The target is a response regulator from Pedobacter, and the sequence used may represent just one of its domains. Its site is a mostly helical surface where nonpolar side chains lie among charged ones, many of them acidic.

Target sequence: MDLHLENMHQVILIDDDPTHHYLAEALIKHHKVLEDYRSYIDPKAALIDLVDAYYTTGQLPDIILLDLNMPGVSGWEFLEMFENLRALINKDIKVFIVTSSIDPNDKAKSQFYSAVKGFYSKPLSSEILKAVASSSSEK

The starting design is a minibinder of 65 residues: MTEAERTRIRLMRSIRRRYRAARIKARSGGGVAEAAQAEMDELWEEIKPYLILAAVLQIAAEAAQ

In silico complex, binder last:
């Protein structure tokens, strides 16, 4: 068995804040339940790469950690496009919102997106990562 | 994979390559960053139909089975 190729969870983070990427990388590396970490400051690049990977390598993430408040292209625009892509991708990719937003309407709105499985406040923490890993293992 | 599918993928990957190149320029800062961002926005509009079309064609193919 090649544990390297059969990682428990492949994760991408979409967040325009480079400091959050450094924090997330440190936490994910420390917790072995979330392996193969990739980060994007630009959500459009993430969408393009998802479709490219589908057609080329088939290497798609299990988990997307998504910030809502990004300049230019919001996490909401990402979710709208991602919902369209789910019909193509045919893999259960789970989205967990991790954001500094304190607007209760954001949590309520997120619940209308079927791919969204959790809503958490920044900063990312070991407790959030454990919750994400547990939720991603459920059917 | 059909010839039409292969052609669409090739075109999409060409746009993706240009988008990534523009993104490198945009990250460099300075005077070229604004133009690179505008190019990224334009390339995004070019690639969006390929992302949407791929989903529509997959749904149609599944319905035909």
């Amino acid at each position: 068995m090649d544990l390297h190729l059969e990682n428990m969870h492949q994760v991408i983070l979409i967040d325009d804040d480079p400091t959050h990427h450094y924090l997330a990388e440190a936490l994910i590396k420390h917790h072995k339940v979330l392996e193969d970490y990739r980060s994007y400051i630009d959500p459009k690049a993430a969408l393009i790469d998802l479709v490219d990977a589908y057609y080329t390598t088939g290497q798609l993430p299990d988990i997307i950690l998504l910030d809502l408040n990004m300049p230019g292209v919001s996490g909401w625009e990402f979710l709208e496009m991602f919902e369209n892509l789910r019909a193509l991708i045919n893999k259960d990719i789970k989205v967990f919102i991790v954001t500094s937003s304190i607007d209760p309407n954001d949590k309520a709105k997120s619940q209308f997106y079927s791919a969204v499985k959790g809503f958490y406040s920044k900063p990312l923490s070991s407790e959030i990562l454990k919750a994400v890993a547990s939720s991603s293992s459920e059917k | 994979m059909t010839e039409a599918e292969r052609t669409r993928i090739r075109l999409m990957r060409s746009i993706r390559r240009r988008y990534r190149a523009a993104r490198i320029k945009a990250r460099s800062g300075g005077g070229v960053a604004e133009a690179a961002q505008a190019e990224m926005d334009e390339l995004w509009e070019e690639i969006k139909p390929y992302l949407i079309l791929a989903a529509v064609l997959q749904i149609a193919a599944e319905a035909a089975q």

All structures here are computed, and each edit's effect is inferred from the modelled interface rather than measured.

At the start, the binder's first helix sets Arg13 and Arg16 against target aspartates and Tyr19 against target Ala45 and Ile48. Its second helix lays Trp44, Ile47 and Leu51 over a nonpolar patch formed by target Leu47, Ile48, Val51 and Met81. Each trial edits the running best, initially this design, and is compared with it.

The first trial, Leu51Val, is strongly disfavored by the calculation. Binder Leu51 rests against target Val51 and Met81, whereas the variant cannot be placed reliably on the target. Valine is a carbon shorter and branches next to the backbone, so it probably fails to reach as far into the patch.

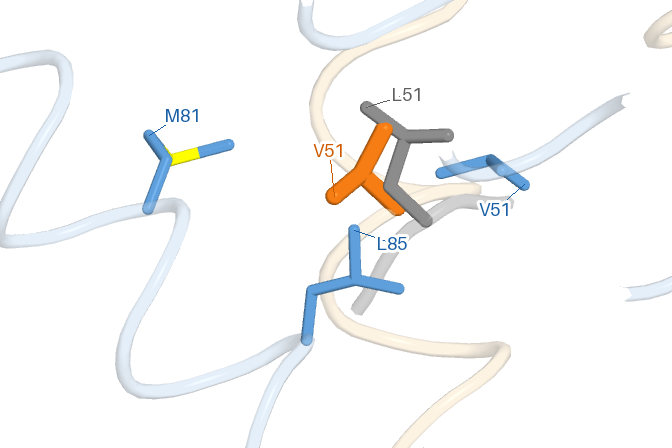
Leu51Val beside target Val51, Met81 and Leu85, with the old side chain gray, the new one orange and target residues blue. Throughout, dashed lines are the polar contacts of just the one model drawn; the text follows the consensus of the predictions, so the two can differ.

With Arg16Asn, in the first helix, the modelled interface deteriorates sharply. The arginine lies against target Ile48 and forms salt bridges with target Asp49 and Asp52; with asparagine, no dependable arrangement emerges. The edit removes both charge and a long packing surface, and this trial alone cannot say which matters.

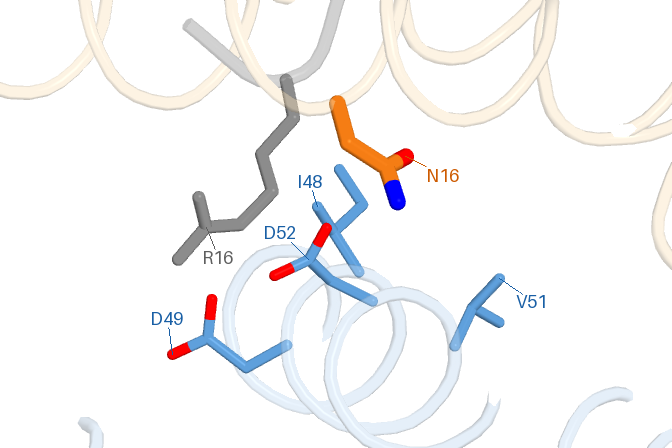
Arg16Asn with target Ile48, Asp49, Val51 and Asp52.

Ala55Ile, in the second helix, brings a large decrease in predicted affinity. The alanine only grazes target Asn84, yet replacing it leaves the binder's placement uncertain. A position that makes little contact may still have little room for a branched side chain.

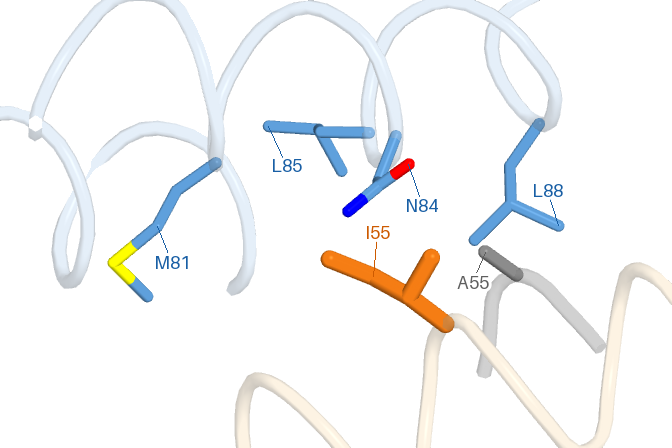
Ala55Ile near target Met81, Asn84, Leu85 and Leu88.

At the same position, Ala55Arg is disfavored, though less severely. Arginine brushes target Asn84 just as alanine does, and finds no new partner. Its flexibility may make it easier to accommodate than isoleucine, but alanine stays in the running best.

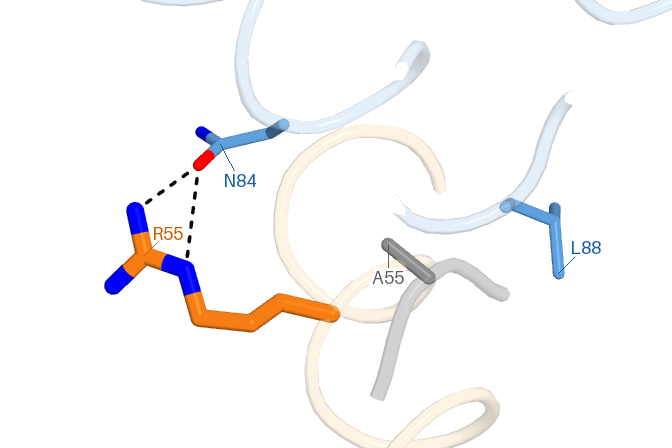
Ala55Arg near target Asn84 and Leu88.

The next trial is Tyr19Val, and the modelled interface deteriorates greatly. The tyrosine hydrogen-bonds to target Asp42, in a loop, and covers target Ala45 and Ile48. Valine offers neither a hydroxyl nor a broad ring, which may be why the variant finds no convincing position on the target.

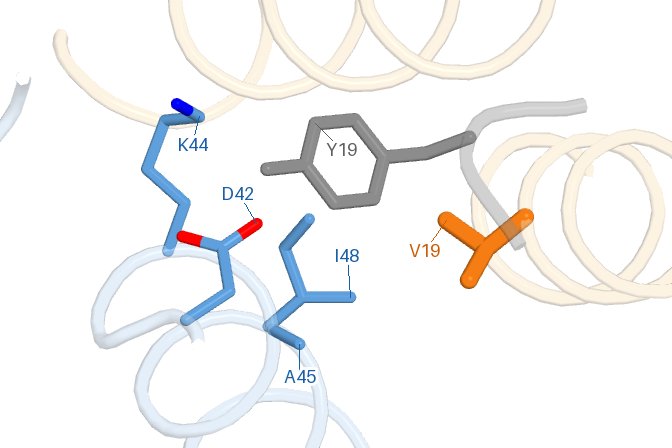
Tyr19Val with target Asp42, Lys44, Ala45 and Ile48.

With Ile47Phe, predicted affinity increases. From the second helix, isoleucine reaches only target Ile48, while phenylalanine extends to target Val51 as well. Binder Arg20 also gains a salt bridge with target Asp49. The larger ring plausibly covers the nonpolar patch more completely, and the edit is carried forward.

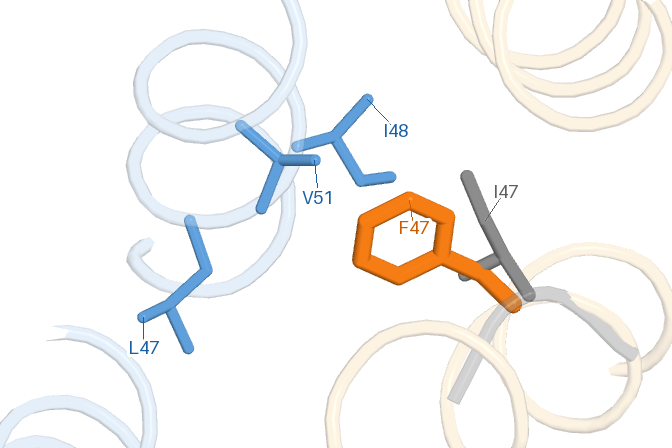
Ile47Phe against target Leu47, Ile48 and Val51.

Arg16Ile is favored by the calculation and joins the running best. Isoleucine gives up the salt bridges to target Asp49 and Asp52 but still lies against target Ile48 and Asp52. Binder Arg20 now pairs with that same Asp52, and binder Arg23 meets target Ala45, while binder Arg13 loses target Thr56 and binder Leu51 loses target Leu85. With Arg20 supplying charge a helical turn away, binder position 16 seems free to serve as a packing residue.

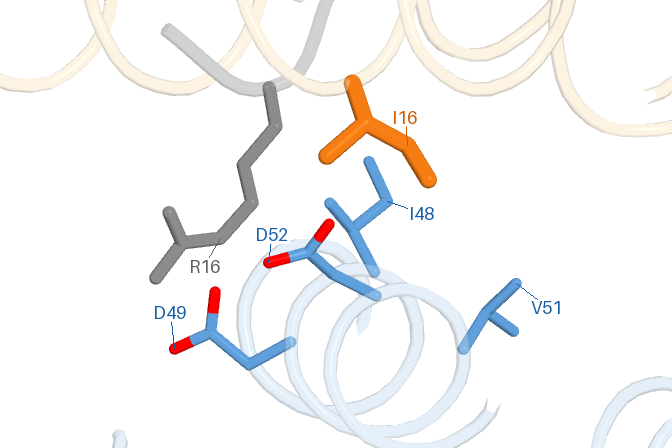
Arg16Ile with target Ile48, Asp49, Val51 and Asp52.

Leu51Ile decreases predicted affinity. Isoleucine keeps the leucine's contacts with target Val51, Met81 and Asn84 and adds target Leu85. Elsewhere, binder Gln58 reaches target Ala87 and binder Ile52 leaves target Met81. These contacts do not explain the decline, though isoleucine, like valine, branches near the backbone and may suit this helical position less well.

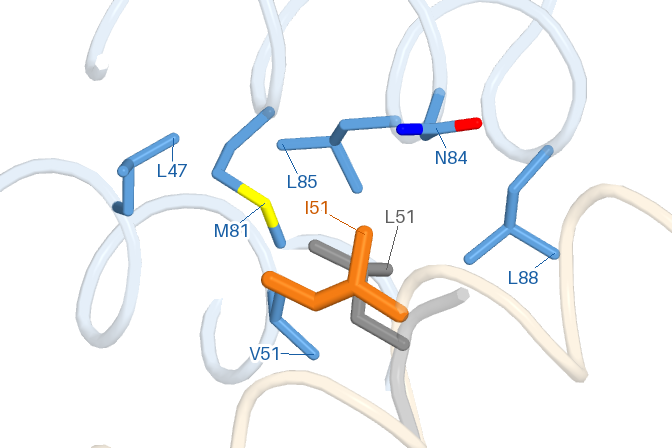
Leu51Ile among target Leu47, Val51, Met81, Asn84, Leu85 and Leu88.

Glu39Leu leaves the modelled interface essentially unchanged and is not kept. Neither side chain at this second-helix position makes lasting contact with the target, which probably explains why exchanging a charge for a nonpolar group matters so little.

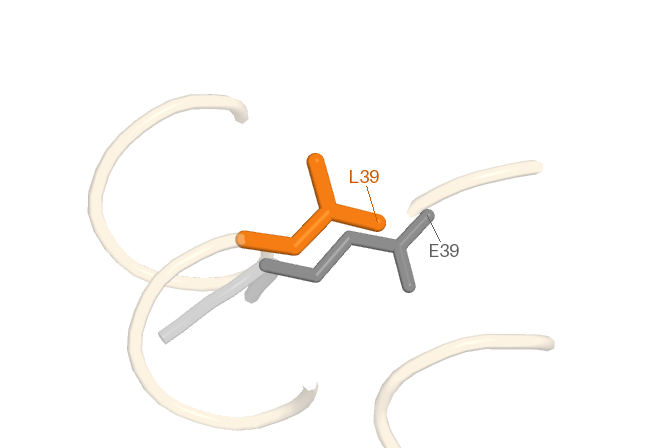
Glu39Leu, with no target residue near enough to be drawn.

For Gln37His, also in the second helix, the calculation is about neutral. Glutamine makes only glancing contact with target Lys44, and histidine has no consistent partner. That contact appears dispensable, and the running best stays as it is.

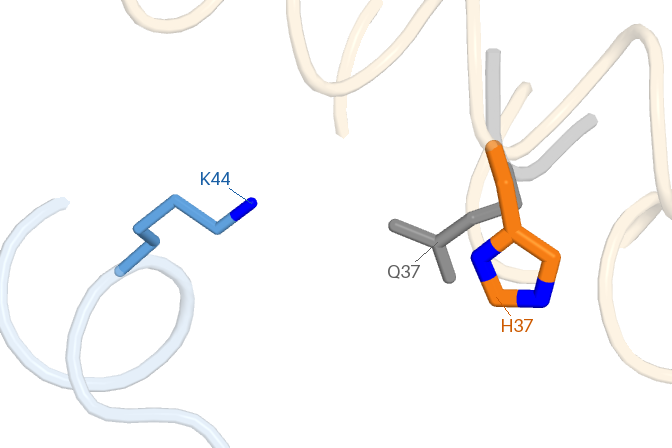
Gln37His near target Lys44.

With Ile16Asn, predicted affinity decreases steeply. Asparagine still touches target Ile48 and Asp52, but the surroundings shift. Binder Arg20, Arg23 and Leu51 lose packing against target Asp52, Ala45 and Val51 respectively, while binder Arg13 regains target Thr56 and binder Leu51 regains target Leu85. Asparagine has now fared poorly in place of both a charged and a nonpolar residue, suggesting that its small polar amide covers target Ile48 inadequately.

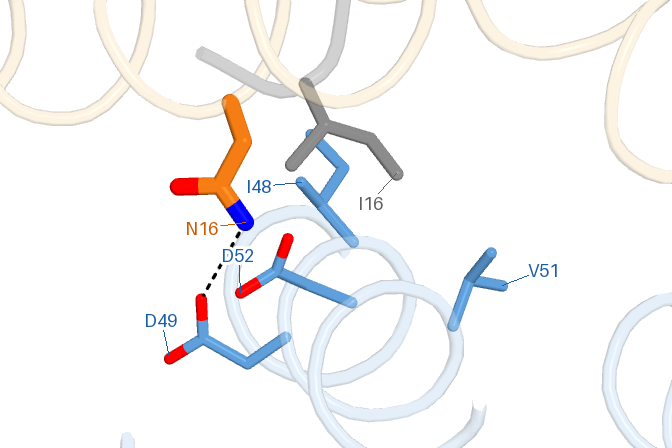
Ile16Asn with target Ile48, Asp49, Val51 and Asp52.

Ala54Phe is heavily disfavored. The alanine sits against target Leu88; phenylalanine keeps that contact and adds target Tyr55, and binder Gln58 reaches target Ala87. However, binder Lys48 comes away from target Met81, and binder Leu51 from target Val51 and Asn84. The ring may wedge the second helix away from the patch, gaining contact at the edge at the expense of the center.

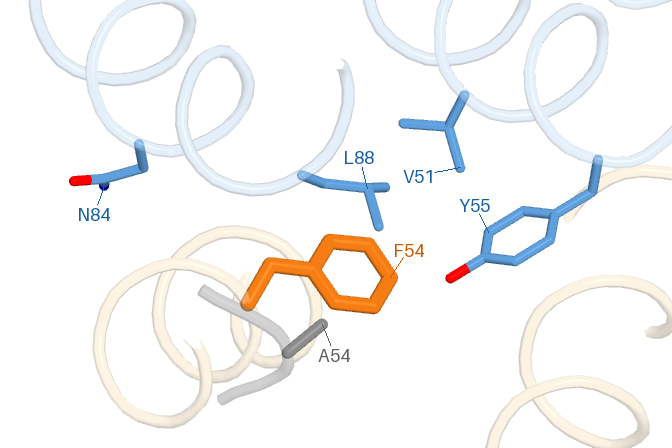
Ala54Phe with target Val51, Tyr55, Asn84 and Leu88.

With Ile16His, the modelled interface improves, and the edit is carried forward. Histidine retains the contacts with target Ile48 and Asp52, and also touches and hydrogen-bonds to target Asp49. Binder Arg13, Tyr19 and Leu51 gain target Thr56, Lys44 and Leu47 respectively, although binder Met12 loses target Val51 and binder Arg20 parts from target Asp52. Histidine likely suits this boundary because it offers a flat face to a nonpolar neighbor and a ring nitrogen to an acidic one.

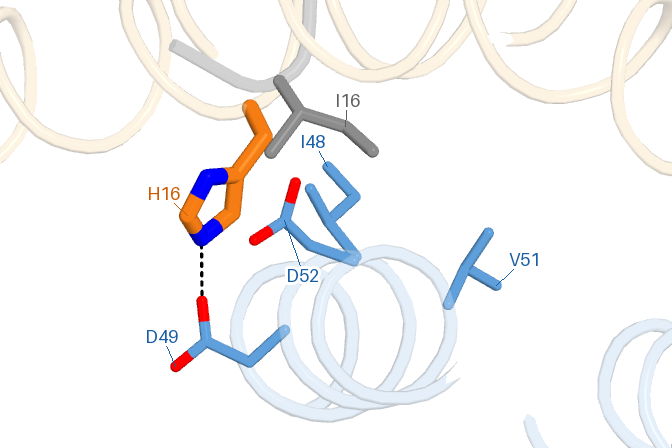
Ile16His with target Ile48, Asp49, Val51 and Asp52.

Phe47Lys causes a large decrease in predicted affinity. Phenylalanine covers target Ile48 and Val51, and the lysine variant has no trustworthy placement. Burying a charge against these nonpolar side chains is probably costly, as is losing the ring.

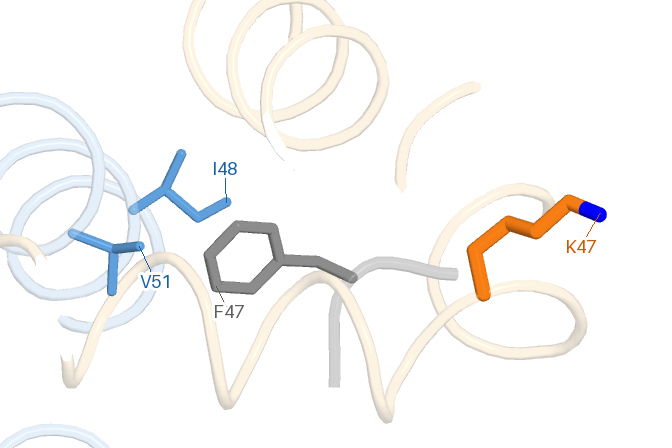
Phe47Lys near target Ile48 and Val51, with the variant superimposed on the earlier design's pose.

Tyr19Phe leaves predicted affinity about the same, so tyrosine stays. The hydrogen bond to target Asp42 disappears and binder His16 loses its packing against target Asp49, but the ring still lies on target Lys44, Ala45 and Ile48. Set beside Tyr19Val, this suggests that the ring matters much more than the hydroxyl.

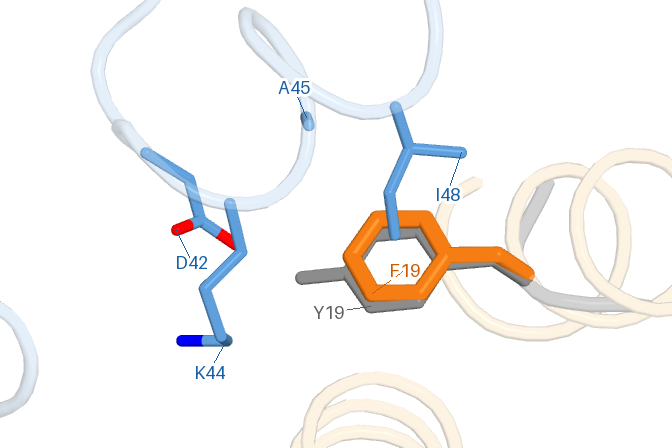
Tyr19Phe with target Asp42, Lys44, Ala45 and Ile48.

After Phe47Leu, the modelled interface deteriorates severely. Without the ring over target Ile48 and Val51, the complex can no longer be modelled with confidence. Nonpolar character alone seems insufficient here. Isoleucine does support an interface in the starting design, so side-chain shape or the surrounding sequence may also matter.

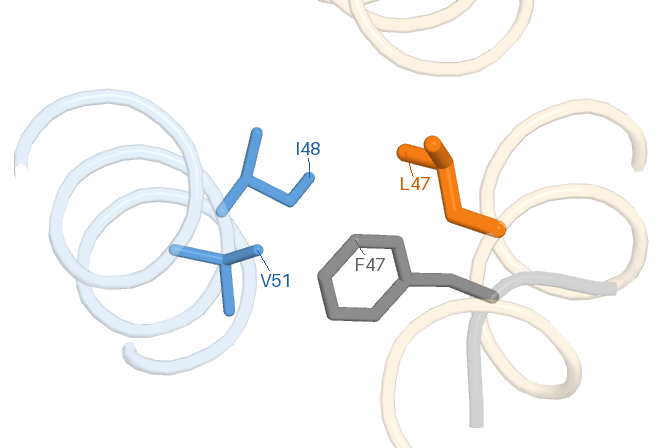
Phe47Leu against target Ile48 and Val51.

Leu51Arg is strongly disfavored by the calculation. In the running best, the leucine nestles among target Leu47, Val51, Met81 and Asn84; with arginine, the binder's position becomes uncertain. This largely nonpolar hollow presumably cannot accommodate a long, charged side chain.

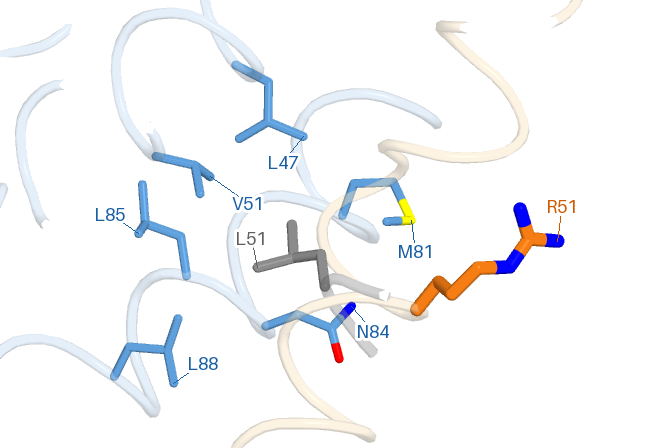
Leu51Arg among target Leu47, Val51, Met81, Asn84, Leu85 and Leu88, with the variant superimposed on the earlier design's pose.

With Tyr19Arg, predicted affinity decreases greatly. The tyrosine's contacts with target Asp42, Lys44, Ala45 and Ile48 give way to packing and a salt bridge at target Asp52. Binder Arg13 loses its own bridge to that aspartate, and binder Leu51 loses target Leu47. The binder appears to shift along the site, and the new charge pair seemingly cannot replace the ring's packing.

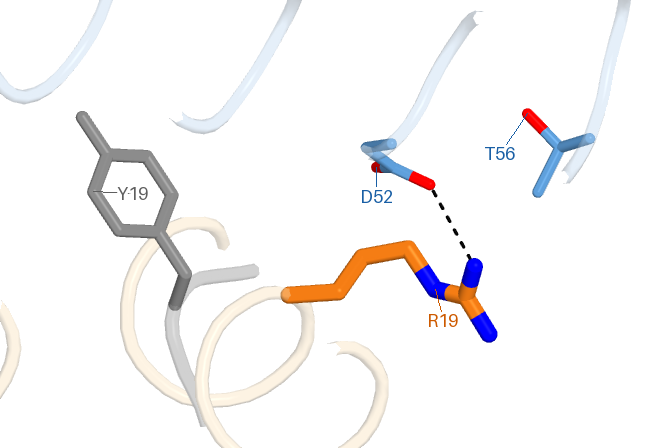
Tyr19Arg near target Asp52 and Thr56, with the old binder superimposed on the new pose.

The overall best design carries Arg16His/Ile47Phe, with the histidine reached by way of isoleucine. Its interface is predicted with confidence, and the calculation strongly favors it over the start.

Final sequence: MTEAERTRIRLMRSIHRRYRAARIKARSGGGVAEAAQAEMDELWEEFKPYLILAAVLQIAAEAAQ

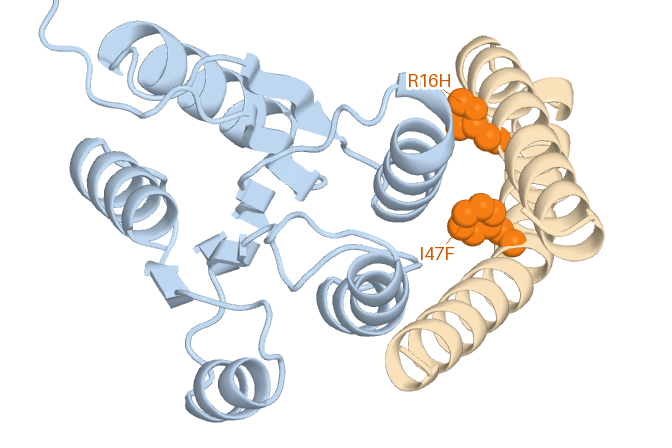
The whole final complex, with the target pale blue, the binder pale orange and the side chains of Arg16His/Ile47Phe as orange spheres.

Against this target, the predictions favor close coverage of the nonpolar patch around target Leu47, Ile48, Val51 and Met81. On the binder's second helix, they prefer phenylalanine at position 47 and leucine at 51, alongside Trp44, which lies across the patch but is untested. On the first helix, they favor an aromatic ring at 19, either tyrosine or phenylalanine. At binder position 16, histidine does best of the residues tried, apparently by covering target Ile48 while hydrogen-bonding to target Asp49.

Around this core, binder Arg13, Arg20, Asp41 and Lys48 form modelled salt bridges with target Asp52, Asp49, Lys44 and Glu77 respectively, though no trial isolates their value. The predictions disfavor asparagine at binder position 16, loss of the ring at 19 or 47, positive charge at 47 or 51, and branching near the backbone at 51. They also favor keeping the binder's alanines at 54 and 55 over the larger residues tried, even where a larger one reaches a new target partner.